Our target is a HicB-like antitoxin domain-containing protein from Staphylococcus delphini, possibly just one domain of it. The site combines an acid-rich helical face with neighbouring strands and loops.

The target sequence: MKYHFYAVLQQEGTDYNVYFPDLPGVITCGSDIEEAVFMAQDALKGHLFVMEDDNDAIPRPSKFQELMNNLDTNEQLQLVTVETYQ

The starting 91-residue minibinder: EEEEEEEEEEEEEEEKKVQKEEALIKQLKNMYEFLKNNKALIGQRKAIRDIFREKFEKLLKVYEELEEETQEKFEKNIKELEKMLKELEKL

Backbone model:
């Protein structure tokens, strides 16, 4: 299955904290944006794999506009695309 | 002999359980490292801790379904993550 979810990258000093508003508990970090995006993709893929295996309902991803107005000044959105195996 | 085909299917199911266990361990470690960094999401710490507990319970259920030889592979991880959960519950 192919999925698209927005991650929030929250800058903290030179590091980034990463979370997914629609998927509580999908959390990671990176030492720069490139690492943060890679870690976000990896975390999202693993989480969705477990959800699919458990037959959990996967929430509808929020739209950009729904998220943009709630960001702090040190946060930015990144669309993350992953594919689980089939 | 039909027993070989049944064994192959059991190995594939065991491999999928191993993959799931490894994914859960990685997710739990990521969450723990995130929560140790008290600079982020202080107001959401309880919610994240509750999700950590839920994922740890999933990990234990998968562990219990693994064959005994395979369980030995993850025993150290289970003990480490249990200690992490107990630490998080004190916060």

The binder's first helix runs along target Phe49, Val50 and Ile27, while lysines from its first and second helices meet target Asp42, Asp53, Asp54 and Asp56. Every structure and binding effect here comes from computation, not measurement. Substitutions are always in the binder, and each mutant is compared with the current lead, initially this starting design.

## Mutant 1

If the binder undergoes Gln19Met + Met31Ile + Ile48Leu, its complex is predicted to form far less readily. The original residues rest on target Phe49, Gly25 and Ile27, respectively. No reliable pose emerges, so contacts cannot explain the loss.

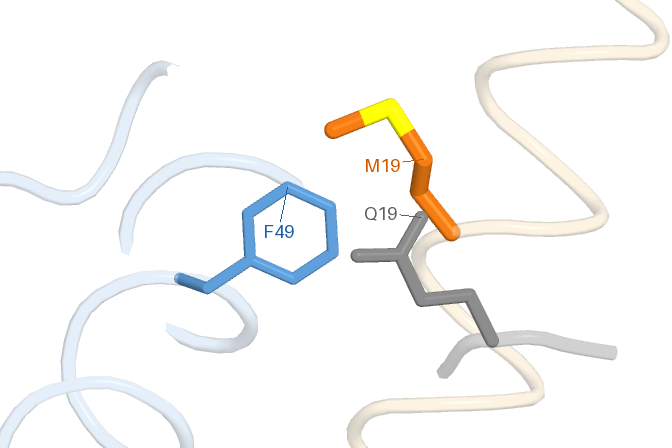
Gln19Met beside target Phe49, with the old side chain gray, the new one orange and target residues blue. Each close-up shows one of several predicted models, with close polar atoms joined by dashes; the discussion ignores those that don't recur across predictions.

## Mutant 2

Annotation for Asn37Tyr + Lys39Arg + Ile48Val: strongly affinity-reducing, by prediction. Valine shortens a side chain that leans on target Ile27, while the other positions had little contact. The mutant's placement is uncertain, leaving the cause open.

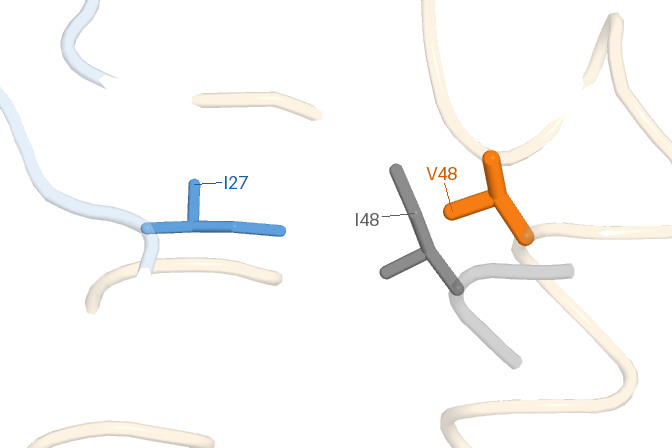
Ile48Val near target Ile27, overlaid on the earlier design's pose.

## Mutant 3

Bottom line on Leu28Met + Ile42Glu + Ile48Leu: improved predicted binding. Leu48 keeps the hydrophobic contact with target Ile27, and binder Asn30 gains a hydrogen bond to that residue's backbone. Positions 28 and 42 make no lasting contact, and credit cannot be divided. This becomes the current lead.

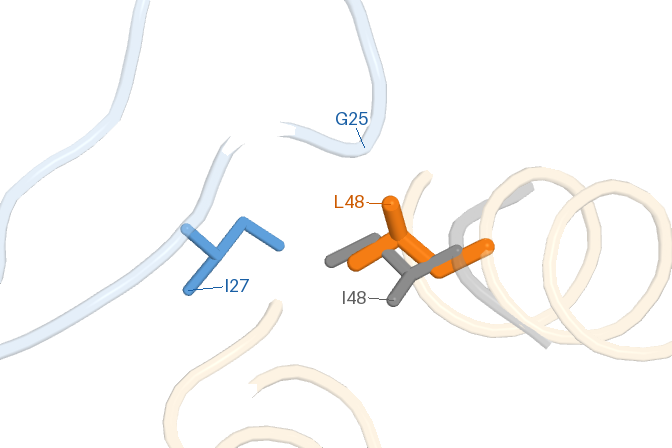
Ile48Leu with target Gly25 and Ile27.

## Mutant 4

With Lys26Met + Phe34Thr + Lys58Val, we expect the complex to form much less readily. Thr34 hydrogen-bonds to the backbone of target Thr28, but binder Asn30 loses its backbone bond, and the salt bridges to target Asp42, Asp54 and Asp56 disappear. Removing positive charge opposite aspartates is a plausible cost.

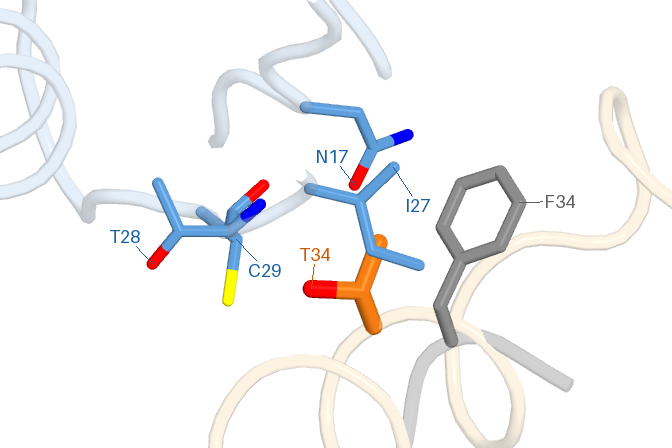
Phe34Thr with target Asn17, Ile27, Thr28 and Cys29.

## Mutant 5

Annotation for Ala23Val + Gln27Trp + Lys39Phe: a large predicted drop in affinity. In the current lead, Ala23 and Gln27 lie against target Gly46, and Lys39 pairs with target Glu12. Added bulk may crowd the target helix, though there is no dependable pose to check.

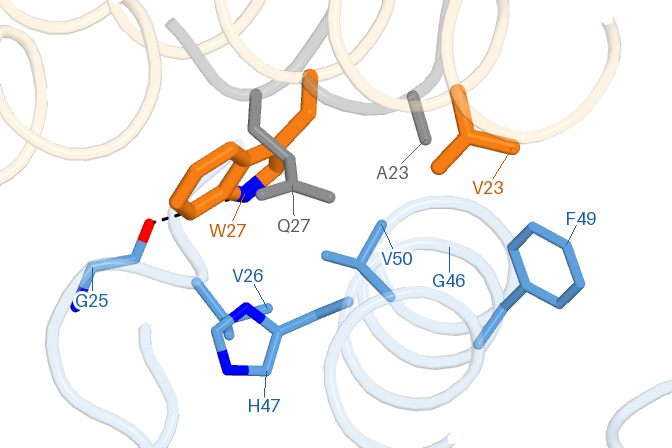
Gln27Trp and Ala23Val near target Gly46, His47, Phe49 and Val50.

## Mutant 6

Bottom line on Gln19Met + Lys20His + Leu24Tyr: far poorer predicted binding. Lys20 normally bridges target Asp53 and Asp54, and joins Leu24 in covering target Val50. Mostly neutral histidine is probably a weak stand-in, but the model cannot place this mutant convincingly.

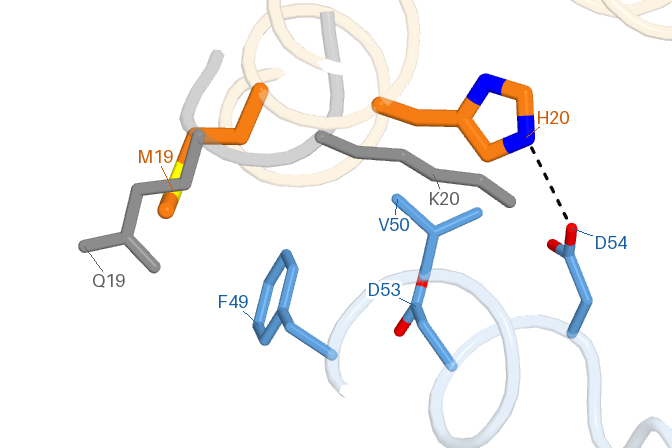
Lys20His and Gln19Met near target Phe49, Val50, Asp53 and Asp54.

## Mutant 7

If the binder takes Lys16Met + Leu24Val + Phe34Arg, the modelled complex forms far less readily. Valine shortens the side chain facing target Val50, and arginine brings charge where a ring covered target Asn17 and Ile27. Either might matter, but the pose is unresolved.

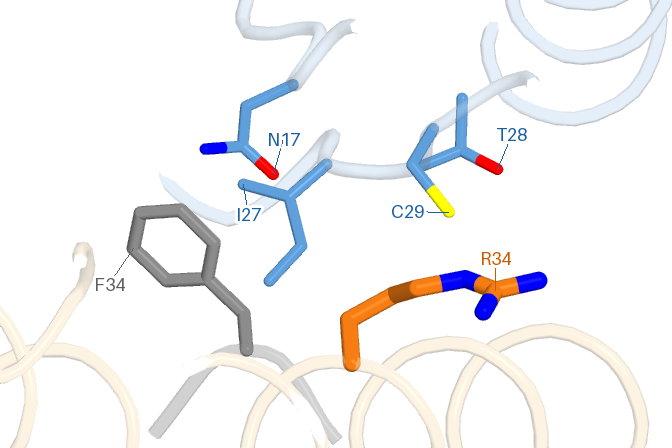
Phe34Arg with target Asn17, Ile27, Thr28 and Cys29.

## Mutant 8

Annotation for Lys16His + Met31Ile: affinity-enhancing, by prediction. Where Lys16 only grazed target Phe49, histidine settles against it and hydrogen-bonds to target Asp53. A polar ring seems suited to this aromatic and acidic pair. Ile31 keeps the contact with target Gly25, and both substitutions go forward.

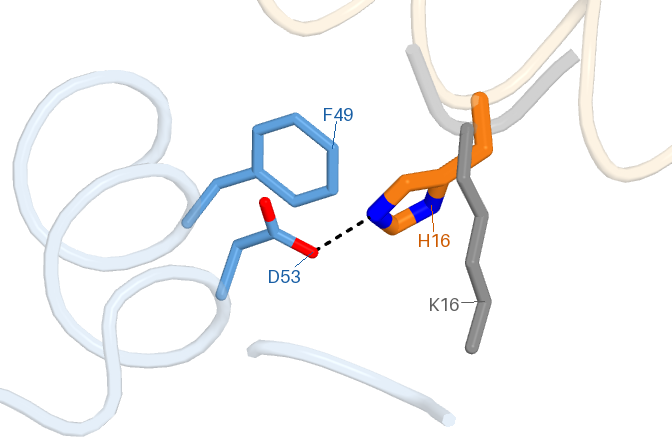
Lys16His with target Phe49 and Asp53.

## Mutant 9

Bottom line on Ala23Ser + Phe34Tyr: predicted binding essentially unaffected. Serine stays small and merely brushes the target helix, while tyrosine covers target Asn17 and Ile27 as phenylalanine does. The current lead stands.

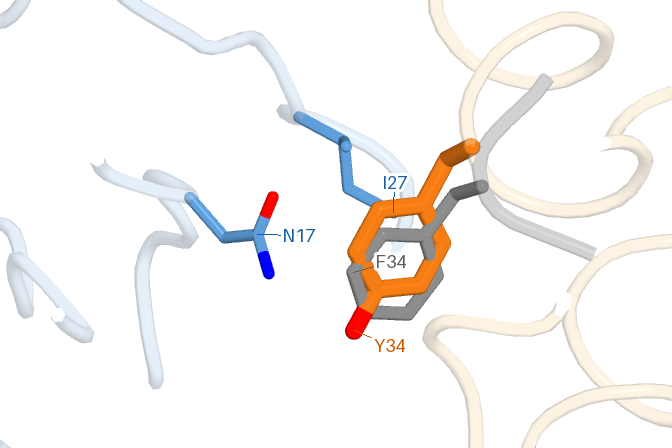
Phe34Tyr with target Asn17 and Ile27.

## Mutant 10

After Gln19Phe + Ala23Tyr + Lys58Phe, the complex is expected to form much less readily. Phe19 still meets target Phe49, but Phe58 cannot make salt bridges. Tyr23 presses on target Gly46 and His47, perhaps prying the helices apart, since binder Leu24 and Gln27 lose their contacts.

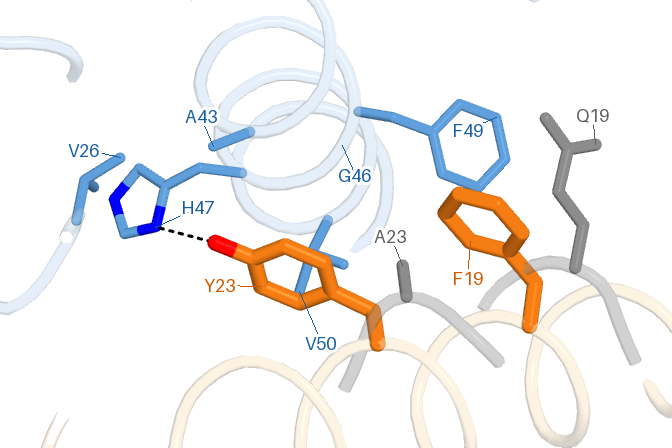
Ala23Tyr and Gln19Phe near target Gly46, His47, Phe49 and Val50.

## Mutant 11

Annotation for His16Arg + Leu24Phe + Met31's successor substitution Ile31Asn: strongly affinity-reducing in the model. Arg16 forms a salt bridge with target Asp53, and Phe24 still touches target Val50. However, polar Asn31 now lies against hydrophobic target Ile27, a possible mismatch, and binder Gln27 loses its bond to the target backbone.

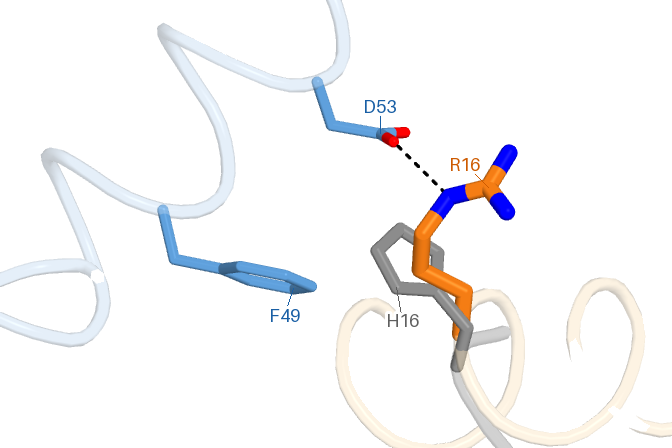
His16Arg with target Phe49 and Asp53.

## Mutant 12

Bottom line on Gln19Met + Phe34Ala + Leu91Gln: improved predicted binding. Flexible, nonpolar Met19 reaches target Tyr85 as well as Phe49. Ala34 retains target Ile27, perhaps making room for binder Asn38, which takes over from Lys39 at target Asn17 and bonds to target Gln10. Gln91 makes no steady contact.

This is the new lead. Gln19Met also appeared in mutants 1 and 6, so a losing combination need not condemn each member.

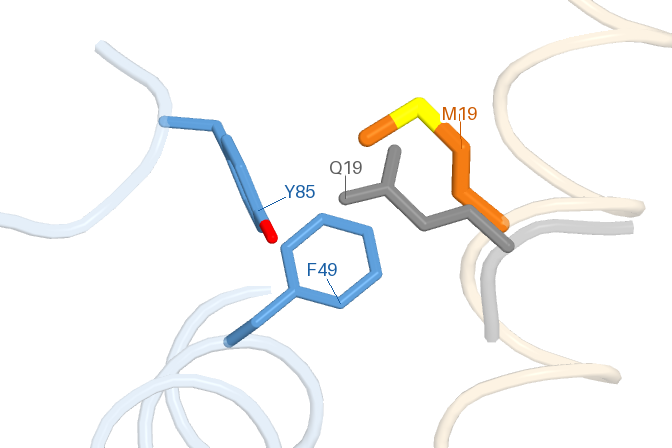
Gln19Met with target Phe49 and Tyr85.

## Mutant 13

Given Gln44Glu + Ala47Gln + Leu60Val, the complex is predicted to form about as readily. These second-helix positions scarcely engage the target, with Gln47 just skimming target Pro24. Binder Lys39 gains a salt bridge to target Glu12 as Asn38 loses contacts. We keep the current lead.

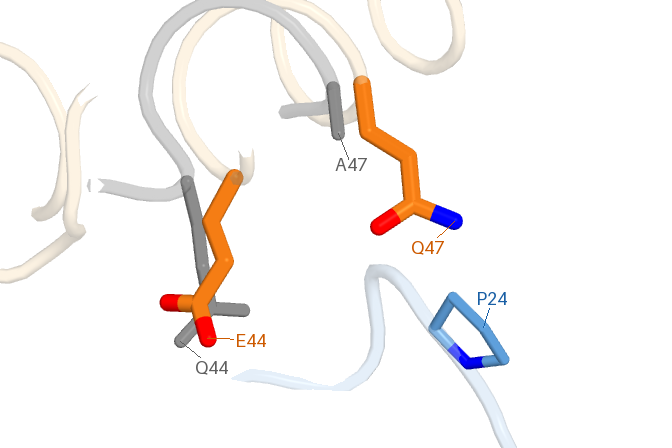
Ala47Gln and Gln44Glu near target Pro24.

## Mutant 14

Annotation for Gln27Gly + Asn38Gln + Ile78Val: affinity-enhancing, as computed. The longer Gln38 gives up bonds to target Gln10 and Asn17 for one to the backbone of target Thr28, while still resting on Asn17. Binder Lys39 gains a backbone hydrogen bond with target Glu12, and Val78 stays out of contact.

Gly27 surrenders its contacts with target Gly46 and His47, but may allow a closer fit: binder Ala23 settles on Gly46, and Ile31 shifts onto target Ile27 as binder Asn30 and Leu48 let go. All three substitutions go forward.

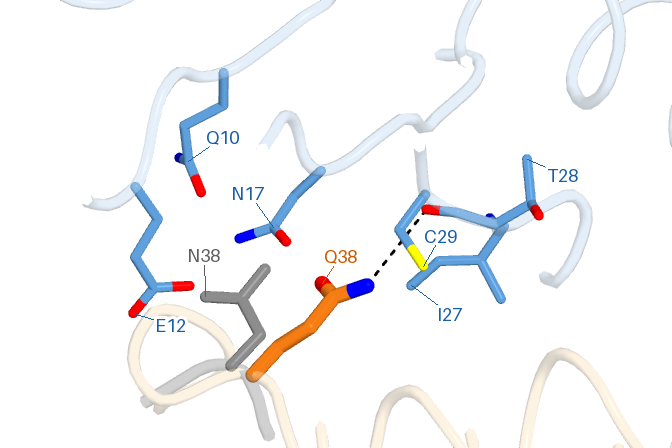
Asn38Gln with target Gln10, Glu12, Asn17 and Thr28.

## Mutant 15

Bottom line on Ala23Pro + Lys39Arg + Lys58Gln: much poorer predicted binding. Gln58 offers a hydrogen bond to target Asp54 in place of salt bridges to Asp54 and Asp56. Pro23 still touches target Gly46 but may distort its own helix, and binder positions 38 and 39 lose their backbone bonds.

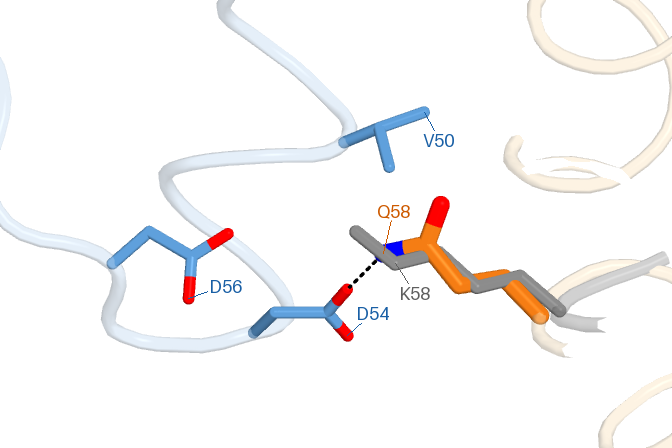
Lys58Gln with target Val50, Asp54 and Asp56.

## Mutant 16

If the binder undergoes Lys20Tyr + Ala34Leu + Gln38Leu, we expect the complex to form far less readily. Tyr20 hydrogen-bonds to target Asp54 but forfeits lysine's salt bridges. Leu34 keeps target Ile27, while Leu38, with no polar tip, leaves target Asn17 and Thr28. Lost polar pairing is a likely contributor.

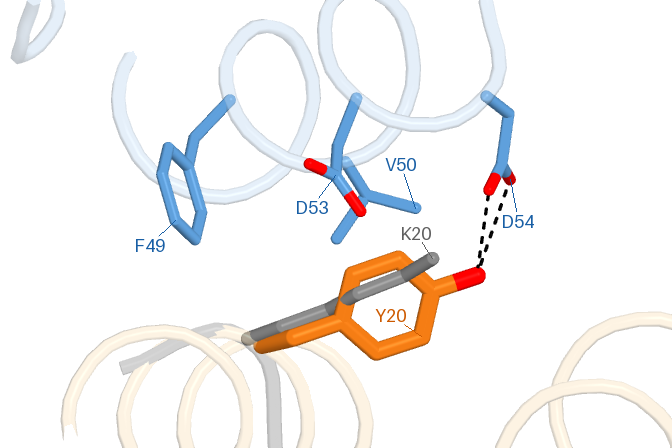
Lys20Tyr with target Phe49, Val50, Asp53 and Asp54.

## Mutant 17

Annotation for Lys17Leu + Ala47Gln + Thr70Asn: roughly affinity-neutral, by prediction. Gln47 now rests on target Pro24 with no evident benefit, and the other two stay off the interface. The current lead remains.

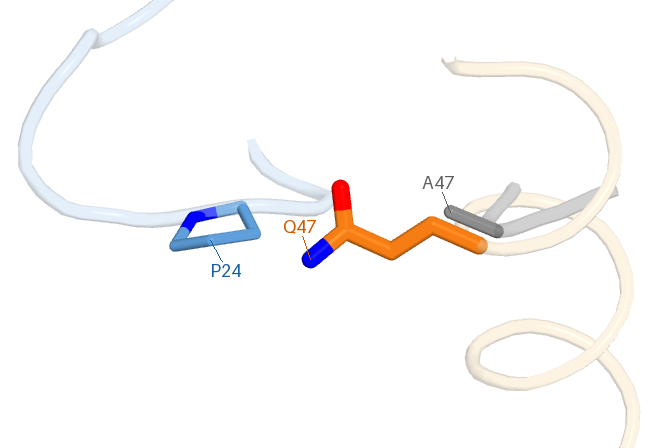
Ala47Gln beside target Pro24.

## Mutant 18

Bottom line on Asn30His + Ile51Val: poorer predicted binding. Where asparagine hardly touched, His30 hydrogen-bonds to target Thr28 and Asp42. But the shorter Val51 loses target Pro24, and binder Lys58 loses target Asp56. Those losses may outweigh the gains.

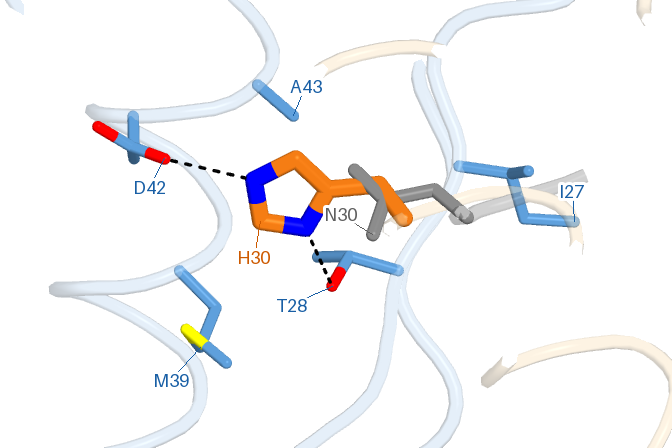
Asn30His with target Thr28, Met39, Asp42 and Ala43.

## Mutant 19

With Lys26Arg + Asn30Trp + Lys55Asn, the modelled complex forms less readily. Trp30 spreads across target Ile27, Thr28, Cys29 and Met39. Yet Arg26 fails to keep the salt bridge to target Asp42, Asn55 no longer reaches target His47, and binder Gln38 disengages. Extra packing apparently does not compensate.

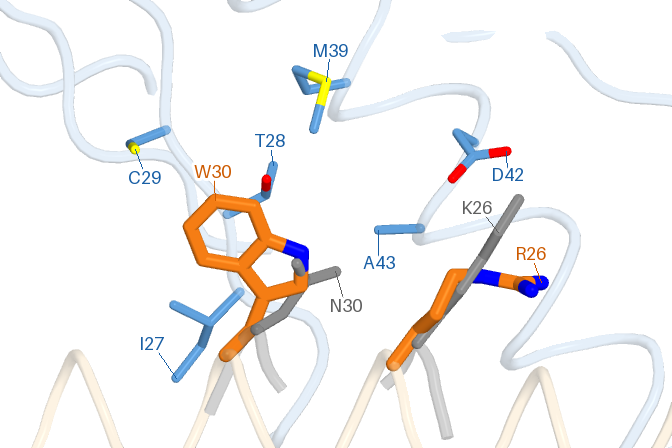
Asn30Trp and Lys26Arg near target Ile27, Thr28, Cys29, Met39 and Asp42.

## What this target wants

The best design is mutant 14, which also carries the substitutions of mutants 3, 8 and 12. It is predicted to bind far better than the start, with a confidently modelled interface.

Its sequence: EEEEEEEEEEEEEEEHKVMKEEALIKGMKNIYEALKNQKALEGQRKALRDIFREKFEKLLKVYEELEEETQEKFEKNVKELEKMLKELEKQ

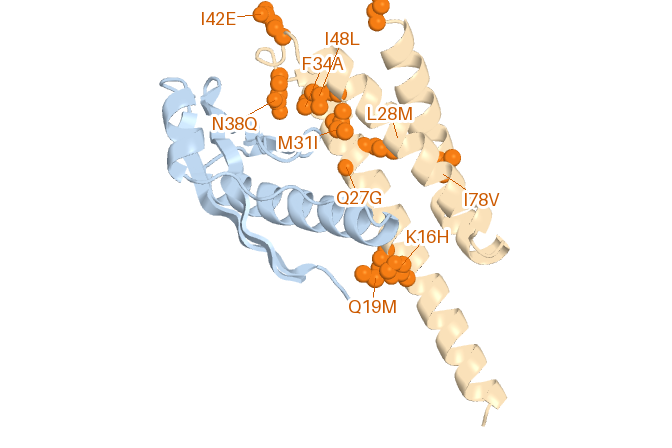
The final complex, with the target pale blue, the binder pale orange and side chains that differ from the start as orange spheres.

Because substitutions came in groups, these preferences are inferences. The predictions favor positive charge opposite the aspartates: binder Lys20 at target Asp53 and Asp54, Lys26 at Asp42, and Lys58 at Asp54 and Asp56. They also favor hydrogen-bonding side chains, with binder His16 at target Asp53, Gln38 at the Thr28 backbone and Lys55 at His47, while binder Lys39 holds target Glu12 through a backbone bond.

Between these, they favor modest nonpolar side chains: binder Met19 on target Phe49 and Tyr85, Leu24 on Val50, Ile31 and Ala34 on Ile27, and Ile51 on Pro24 and Gly25. Near target Gly46, small residues at binder positions 23 and 27 fare best.

They argue against replacing the bridging lysines, putting bulk or proline at binder position 23, and enlarging position 30 for extra contact while established interactions slip away.